# Side-chain preferences at an antibody interface with a DNA polymerase beta domain protein

The target, a DNA polymerase beta domain protein region from Tolumonas auensis: MKTDEKYGLPIQVVEQLKHIFRSEPRISKVILFGSRAKGNYRNGSDIDLCIEANALTLFDLLKLSDVIEELYLPWKVDLVLMHTIDNPELLKHIQRVGLEFFSSVDEIDETL

The starting antibody Fv: VH: QVQLQESGPGLVAPSQSLSITCTVSGFSLTRSPVNWVRQPPGKGLEWLGMILPDGDTYYNSALKSRLSISKDNSKSQVFLKMNSLHTDDTARYYCARDLNFAMDYWGQGTTLTVSS VL: DIVLTQSPASLSASVGETVTITCRASGNIENFLAWYQQKQGKSPQLLVYSASRLADGVPSRFSGSGSGTQYSLKINSLQPEDFGSYYCQHLYSFPYTFGGGTKLEIK

Structure prediction before any mutation:
Amino acid sequence: MKTDEKYGLPIQVVEQLKHIFRSEPRISKVILFGSRAKGNYRNGSDIDLCIEANALTLFDLLKLSDVIEELYLPWKVDLVLMHTIDNPELLKHIQRVGLEFFSSVDEIDETL
Amino acid sequence: QVQLQESGPGLVAPSQSLSITCTVSGFSLTRSPVNWVRQPPGKGLEWLGMILPDGDTYYNSALKSRLSISKDNSKSQVFLKMNSLHTDDTARYYCARDLNFAMDYWGQGTTLTVSS
Amino acid sequence: DIVLTQSPASLSASVGETVTITCRASGNIENFLAWYQQKQGKSPQLLVYSASRLADGVPSRFSGSGSGTQYSLKINSLQPEDFGSYYCQHLYSFPYTFGGGTKLEIK
Repeated sequence: MKTDEKYGLPIQVVEQLKHIFRSEPRISKVILFGSRAKGNYRNGSDIDLCIEANALTLFDLLKLSDVIEELYLPWKVDLVLMHTIDNPELLKHIQRVGLEFFSSVDEIDETL
Repeated sequence: QVQLQESGPGLVAPSQSLSITCTVSGFSLTRSPVNWVRQPPGKGLEWLGMILPDGDTYYNSALKSRLSISKDNSKSQVFLKMNSLHTDDTARYYCARDLNFAMDYWGQGTTLTVSS
Repeated sequence: DIVLTQSPASLSASVGETVTITCRASGNIENFLAWYQQKQGKSPQLLVYSASRLADGVPSRFSGSGSGTQYSLKINSLQPEDFGSYYCQHLYSFPYTFGGGTKLEIK
């Protein structure tokens, strides 16, 4: 039986976020973290995403965040750039609980 | 510029199968889902199903047992197949791109008549 | 399945009038609602997405509103080219469904 949710989110929401990430070729991977990755989220919980994109700046991340805000989702989407994280506890959290949300390689393989 | 174009058989006998092709340009099937929608003459719109970039499919629950959606990413084509046709399946069939939680571009549609 | 009940089924109005079409959902669809216009013999065209966002090229006399289970499309200062049918659609959960449509006739 195919479910219509992933990470507690409707499949079409996950797909639309992936569509946005596909449009930015400098992104190699996006990692879900926080409560949705741990599985202890509530219905209103944030969507916490870590972007692996060494060529993106924080200014580029702000533009990406603006594009996501135009979806008018009922959940807050928080983005961080992996290479800008200097908090070791956040890095450990992402490494411990992070789930692959998007990969430019896997998306290519799945469509062939 | 985004375009979708449907092509199909036009006339089919009852109990046979329908096969319609949606050819797309101006976007990639690896990036956007495509929906199928039909409209019987003089009636409203009915969602049939969709195919995601990764190939996953979702269908109208009432028609699920008779529908199959597939695609060929390299040919930029999406296929709708419907088995066990009856006259109630007479309609105009559309494909449409899914973006921003809407169907933002539609094909012109192709008419199917199911008649003896 | 979420059912969309659209009203009125048909509507006659004069050029220059303001009309409102409503769409009621059988469950909360969280603003995942689109409105389409279909002129006779043509494909549907997107007017509104996300309940209230105008698609590119849509005149500002169109506006969408609502939340939860109650949504509406408003056309201010009706023009002759607005004649046709209007459909709401939810995209919250599968299966997607359309409202029954509203036929707008210009007096």

The site comprises a helix running from Ile11 to Arg22, the N-terminal loop before it, and a largely hydrophobic patch from Leu71 to Trp75. Target residues carry no prefix, while H: and L: mark the antibody's heavy and light chains, each numbered sequentially. All structures and binding outcomes here are computed predictions rather than measurements. Each variant is made from and compared with the parent, the best design so far.

## The light-chain loops and CDR-H3

The first variant changes L:Tyr92 and L:Tyr96, which graze Pro10 and Gln12 respectively, to Asp. It scores below the parent and has no reliable pose. Two carboxylates may be costly to bury against this uncharged surface.

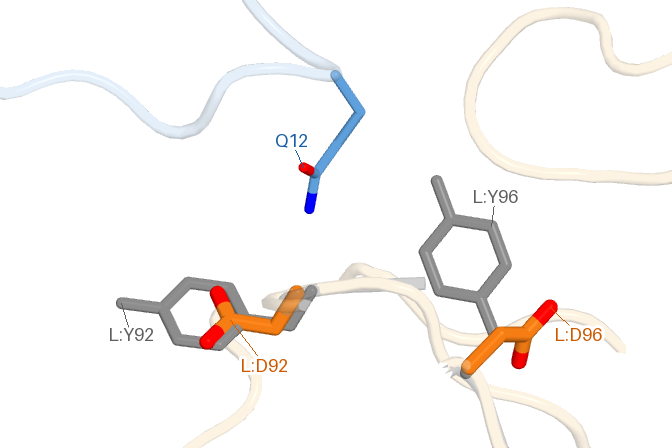
L:Tyr92 and L:Tyr96 to Asp near Gln12, overlaid on the parent's pose, with old side chains gray, new ones orange and target residues blue. These views use one predicted model apiece and draw its polar contacts as dashes; some don't hold up in repeat predictions, and the text doesn't count them.

H:Asn100 to Leu alters a residue with a backbone hydrogen bond to Gln16, and L:Arg53 to Gly one that lies against Tyr72 and hydrogen-bonds to it. The pair is predicted to bind worse. Its placement is uncertain, and losing the contact with Tyr72 is one possible cause.

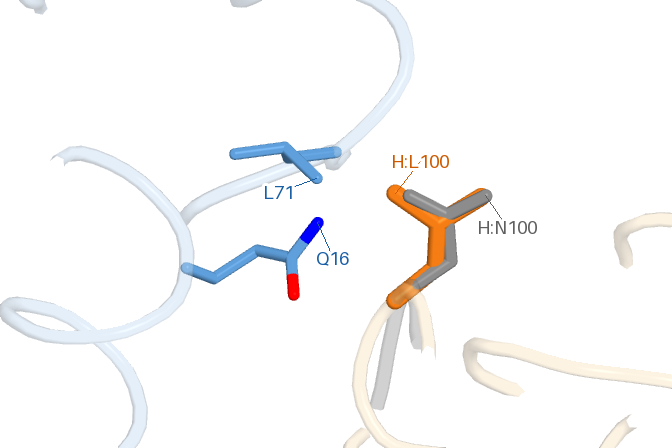
H:Asn100 to Leu near Gln16 and Leu71, overlaid on the parent's pose.

In CDR-L3, L:Phe94 to Leu is paired with L:Tyr96 to Trp; the former rests on Asp4 and the latter skims Gln12. Predicted affinity rises sharply, and both edits are carried forward. L:Leu94 still meets Asp4 and adds a backbone hydrogen bond to it, while L:Trp96 packs against Gln12. The smaller leucine may let the loop settle closer, though either edit could be responsible.

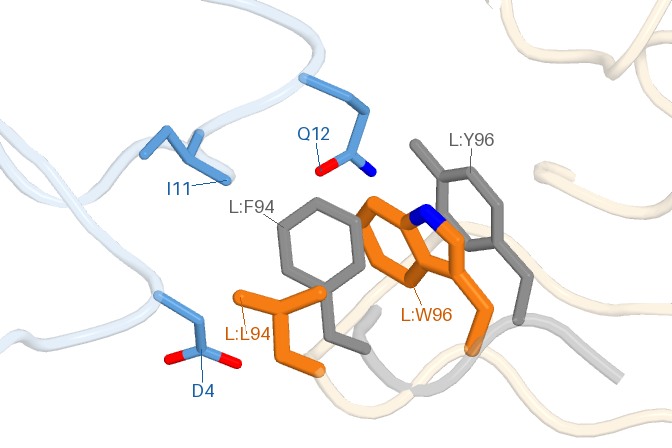
L:Phe94 to Leu and L:Tyr96 to Trp, with Asp4, Ile11 and Gln12.

H:Thr57 to Ser and L:Ser50 to Pro alter residues in marginal contact with Lys2 and Leu71, respectively. This variant is far inferior by the score and cannot be placed with confidence. Such faint contacts explain little, but proline may distort CDR-L2.

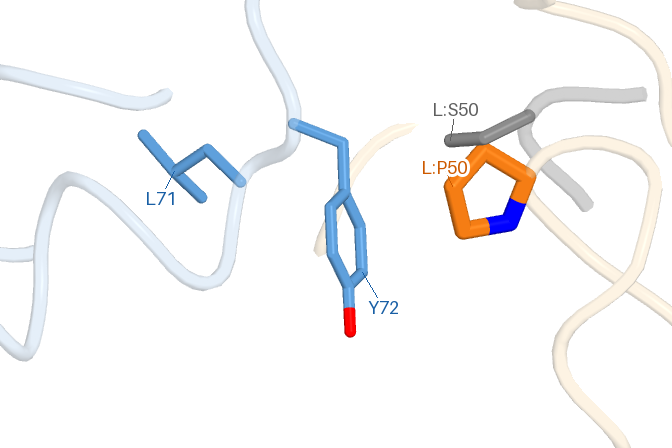
L:Ser50 to Pro beside Leu71 and Tyr72.

## Along the helix from Gln12 to Arg22

The next edits are H:Arg31 to Tyr and L:Tyr92 to Phe. The arginine hydrogen-bonds to His19 through its backbone, lies along Arg22 and bonds to that residue's backbone; the tyrosine covers Pro10 and has a backbone bond to Gln12. Predicted affinity falls. H:Tyr31 still lies on Arg22 and makes backbone bonds to it and His19, whereas L:Phe92 keeps the Gln12 bond but leaves Pro10. That lost packing may contribute.

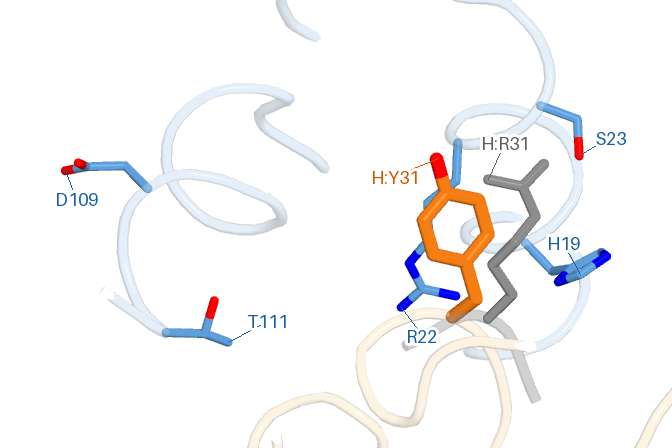
H:Arg31 to Tyr near His19, Arg22 and Ser23.

H:Phe101 to Ser replaces a ring nestled among Gln12, Val13, Gln16, Leu71 and Leu73, and L:Tyr92 to Asn replaces the one over Pro10. Together they are predicted to destabilize the complex greatly, and no dependable pose emerges. Small polar groups probably cannot cover the nonpolar surface these rings occupy.

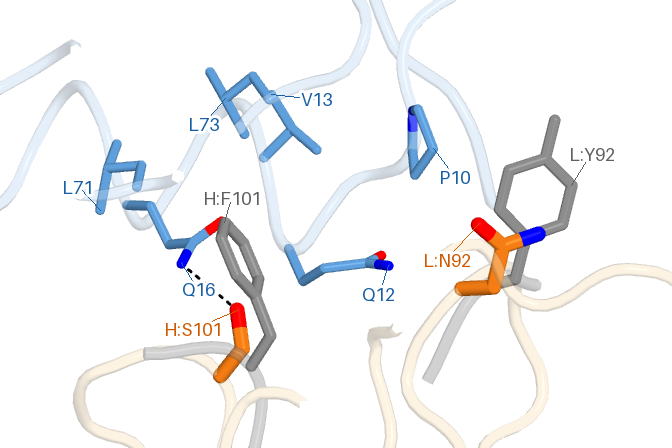
H:Phe101 to Ser and L:Tyr92 to Asn, with Pro10, Gln12, Val13, Gln16, Leu71 and Leu73.

Another variant combines H:Arg31 to Gly, at the His19 and Arg22 contact; H:Ser32 to Tyr, where serine only brushes His19; and L:Trp96 back to Tyr, against Gln12. It scores above the parent and replaces it. H:Gly31 makes backbone hydrogen bonds to His19 and Arg22, which need no side chain, and H:Tyr32 packs against His19. L:Tyr96 only grazes Ile11 and Gln12. Better coverage of the histidine ring plausibly helps, and the tryptophan appears dispensable.

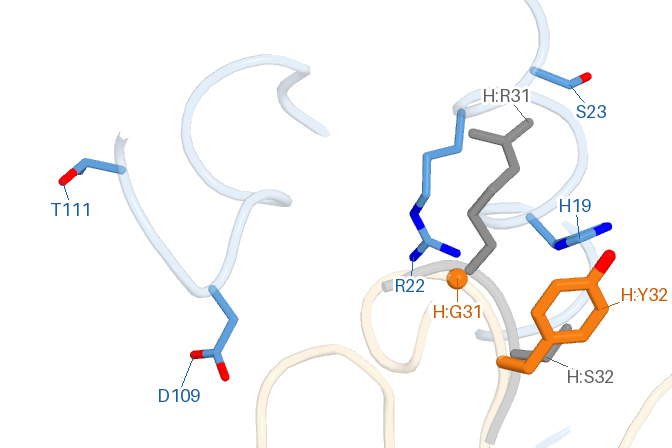
H:Arg31 to Gly and H:Ser32 to Tyr near His19, Arg22 and Ser23.

H:Pro53, which rests on Glu15 and Arg22, changes to Ser, and H:Asn100, now bonded to Gln16 by both backbone and side chain, changes to Thr. The result is predicted to bind far worse. H:Ser53 hydrogen-bonds to both of the proline's partners, while H:Thr100 keeps only its backbone bond. New hydrogen bonds on an exposed surface may not repay the loss of proline's rigidity, or the branched threonine may strain CDR-H3.

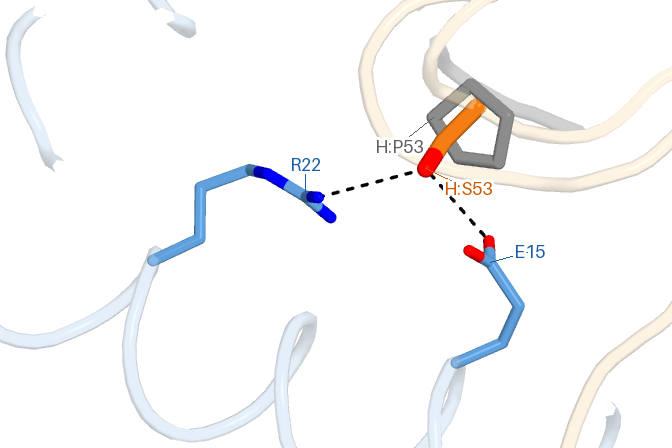
H:Pro53 to Ser with Glu15 and Arg22.

H:Gly31 to Ser, at the backbone bonds to His19 and Arg22, accompanies H:Asp98 to Lys, at a position without a persistent target contact. The variant scores far below the parent, with its binding mode unresolved. Contacts give no clear explanation, though reversing a charge at the base of CDR-H3 could disturb that loop.

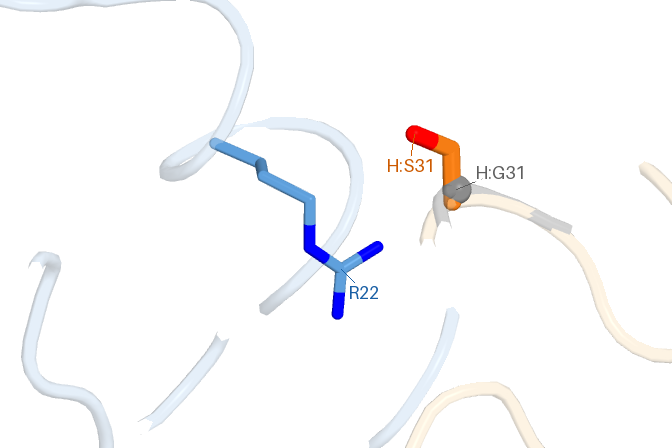
H:Gly31 to Ser near Arg22, overlaid on the parent's pose.

## The flanks at Lys2 to Asp4 and Tyr72 to Trp75

L:Arg53 to Ile and L:Leu94 to Arg alter residues that pack and hydrogen-bond at Tyr72 and Asp4, respectively. Predicted affinity falls steeply, leaving no trustworthy pose. Isoleucine cannot make the side-chain bond to Tyr72, and arginine may be too long for position 94 despite the nearby acid.

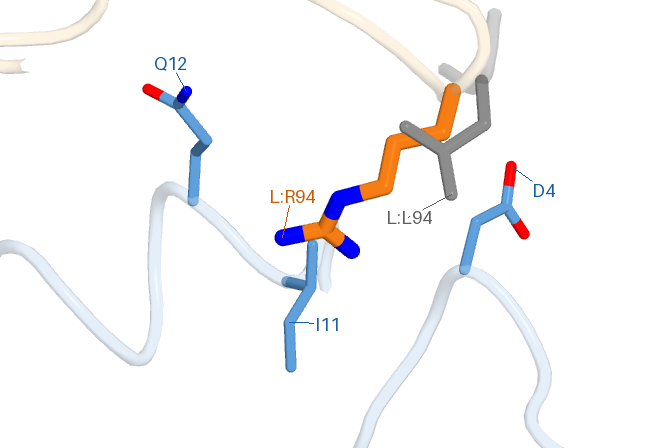
L:Leu94 to Arg near Asp4, Ile11 and Gln12, overlaid on the parent's pose.

In CDR-H2, H:Pro53 to Gly, over Glu15 and Arg22, joins H:Tyr58 to Phe, against Lys2 and Ile11. By the score the variant is far inferior, and its placement is uncertain. Glycine may loosen the loop, although an effect of the missing hydroxyl cannot be excluded.

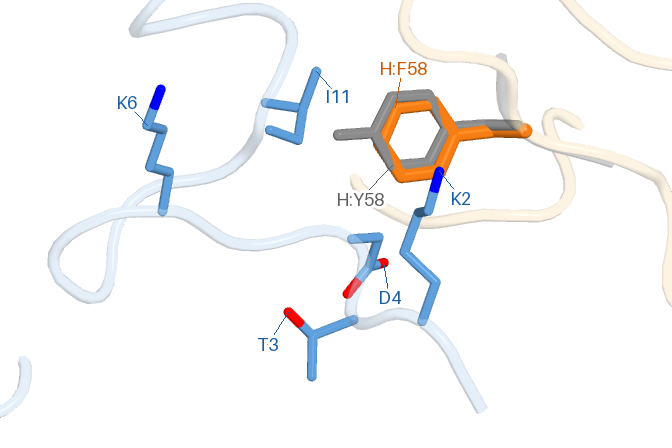
H:Tyr58 to Phe with Lys2, Asp4, Lys6 and Ile11.

H:Asp98, still without a steady partner, changes to Ser, and L:Glu30, which lies on Pro74, changes to Leu. These edits are predicted to stabilize the complex, and both enter the parent. L:Leu30 reaches Trp75 as well as Pro74, while H:Ser98 just touches Gln12. Elsewhere, H:Met50 and L:Leu94 gain packing on Ile11, and L:Leu91 on Gln12; H:Phe101 leaves Leu71, L:Phe32 leaves Pro74, and L:Arg53 loses its hydrogen bond to Tyr72. Leucine probably suits the two nonpolar rings better than glutamate does, but removing the charge at H:98 may also matter.

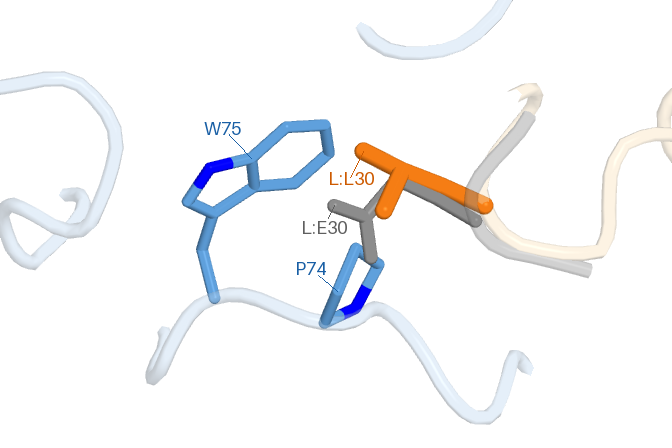
L:Glu30 to Leu beside Pro74 and Trp75.

## CDR-H3 and the surrounding loops

H:Asn100 to Tyr and H:Phe101 to Leu alter the residue bonded to Gln16 and the ring contacting Gln12, Val13, Gln16 and Leu73. The variant is predicted to bind much worse. H:Tyr100 retains only the backbone bond, H:Leu101 reaches only Gln12 and Val13, and L:Tyr96 loses a hydrogen bond to Gln12. Leucine seems too small to bridge the helix and Leu73, and the bulk of tyrosine may add to the cost.

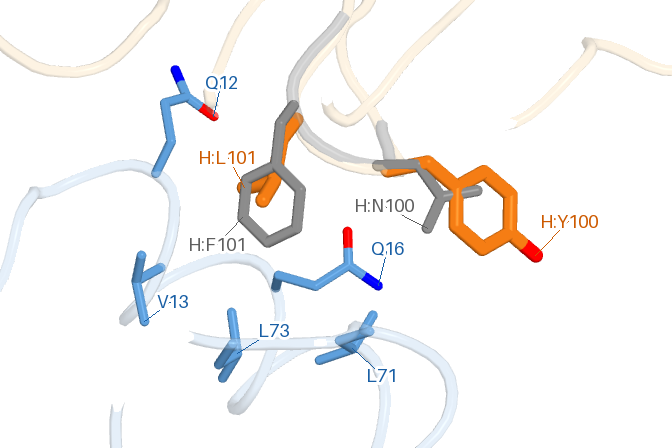
H:Phe101 to Leu and H:Asn100 to Tyr, with Gln12, Val13, Gln16, Leu71 and Leu73.

H:Asn100 to Thr, at Gln16, is next paired with L:Phe32 to Tyr, whose ring sits among Val13, Leu73 and Trp75. The pair scores far below the parent and yields no reliable pose. A hydroxyl may be unwelcome in that hydrophobic cluster, but H:Thr100, now present in two large declines, is also suspect.

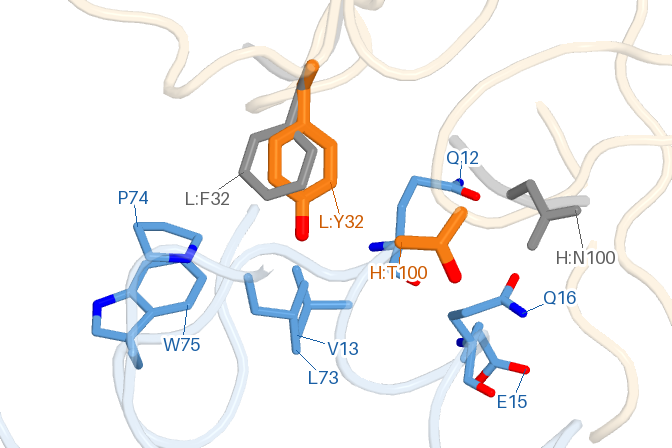
L:Phe32 to Tyr and H:Asn100 to Thr near Val13, Gln16, Leu73 and Trp75, overlaid on the parent's pose.

One variant joins H:Asp54 to His, at the fringe of Lys6 and Lys18; H:Leu99 to Ser, against His19; and L:Leu94 to Asn, against Asp4 and Ile11. It is predicted to destabilize the complex severely, and its contacts cannot be assigned. Trading both leucines for polar residues probably removes packing at opposite ends of the helix.

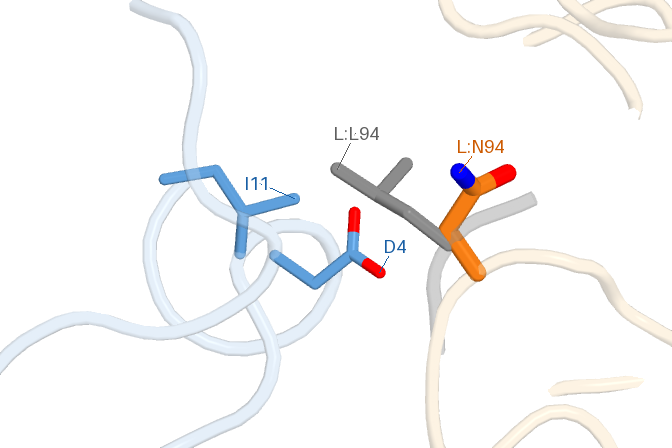
L:Leu94 to Asn with Asp4 and Ile11.

H:Pro53, now resting on Arg22, changes to Glu, while H:Ser98, lightly touching Gln12, changes to Tyr. Predicted affinity falls a long way, and no clear pose remains. Any attraction to Arg22 may be offset by nearby Glu15 or a looser loop, and tyrosine may crowd the base of CDR-H3.

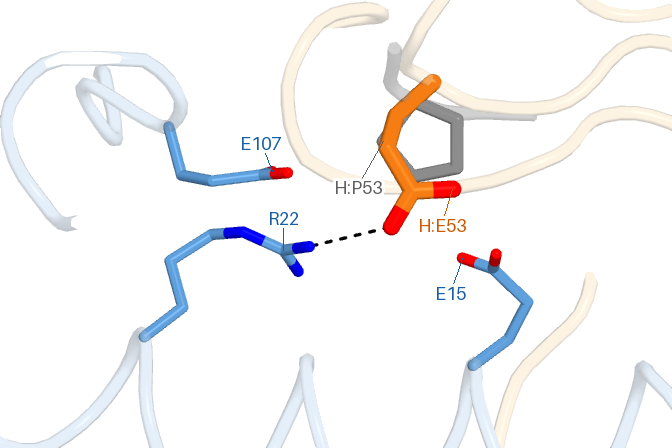
H:Pro53 to Glu with Glu15, Arg22 and Glu107.

H:Tyr32 to Ile, against His19, comes with H:Asn100 to Ser, at the bonds to Gln16. The variant scores about level with the parent, which is retained. H:Ile32 still covers His19, and H:Ser100 keeps only the backbone bond. Gains elsewhere, including a hydrogen bond from H:Ser98 to Gln12, may balance losses such as the salt bridge between H:Asp56 and Lys2. Neither the aromatic ring nor the asparagine's side-chain bond appears essential.

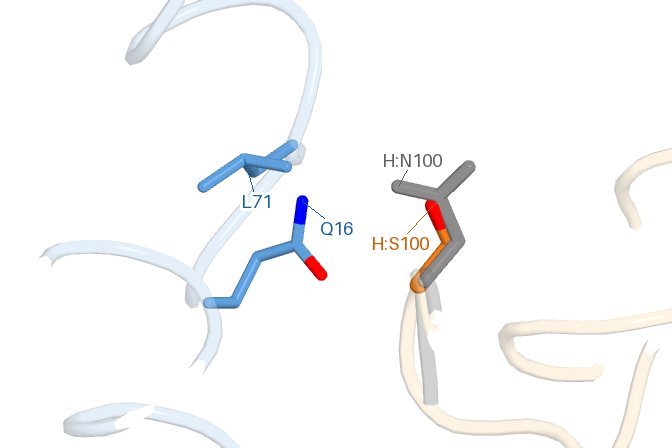
H:Asn100 to Ser near Gln16 and Leu71.

## The interface as a whole

The best design is the variant that adds H:Ser98 and L:Leu30 to the inherited H:Gly31, H:Tyr32 and L:Leu94. It is predicted to bind far better than the start, with a confidently modelled interface.

Its sequence: VH: QVQLQESGPGLVAPSQSLSITCTVSGFSLTGYPVNWVRQPPGKGLEWLGMILPDGDTYYNSALKSRLSISKDNSKSQVFLKMNSLHTDDTARYYCARSLNFAMDYWGQGTTLTVSS VL: DIVLTQSPASLSASVGETVTITCRASGNILNFLAWYQQKQGKSPQLLVYSASRLADGVPSRFSGSGSGTQYSLKINSLQPEDFGSYYCQHLYSLPYTFGGGTKLEIK

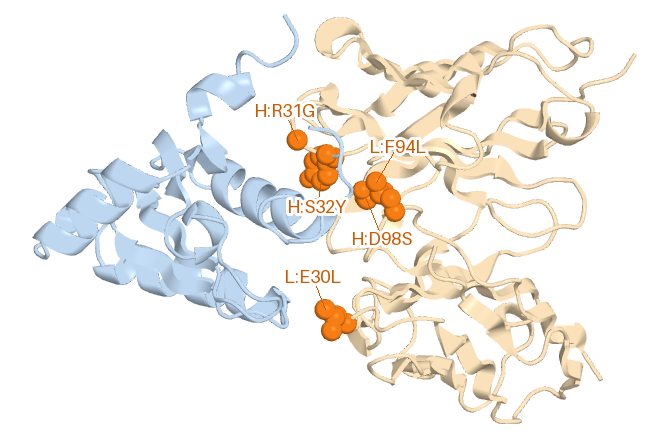
The final complex, with the target pale blue, the antibody pale orange and side chains that differ from the start as orange spheres.

The predictions favor hydrophobic coverage of the helix and its neighboring patch, although edits always come in groups and individual roles remain inferences. At the center they favor phenylalanine at H:101 and L:32, bridging Val13 and Leu73. Around it they favor leucine at L:30 for Pro74 and Trp75, leucine at L:94 for Asp4 and Ile11, and tyrosine at L:92 for Pro10. His19 is covered by H:Leu99 and a sizeable side chain, tyrosine or isoleucine, at H:32.

For loop shape and polar contacts, the favored residues are glycine at H:31, proline at H:53, serine at H:98 and asparagine or serine at H:100, with L:Arg53 retained against Tyr72 and L:Tyr96 against Gln12. The predictions argue against shrinking H:Phe101, replacing packing residues with small polar ones, putting bulky or branched side chains at H:100, and adding a charge merely because an opposite charge lies nearby.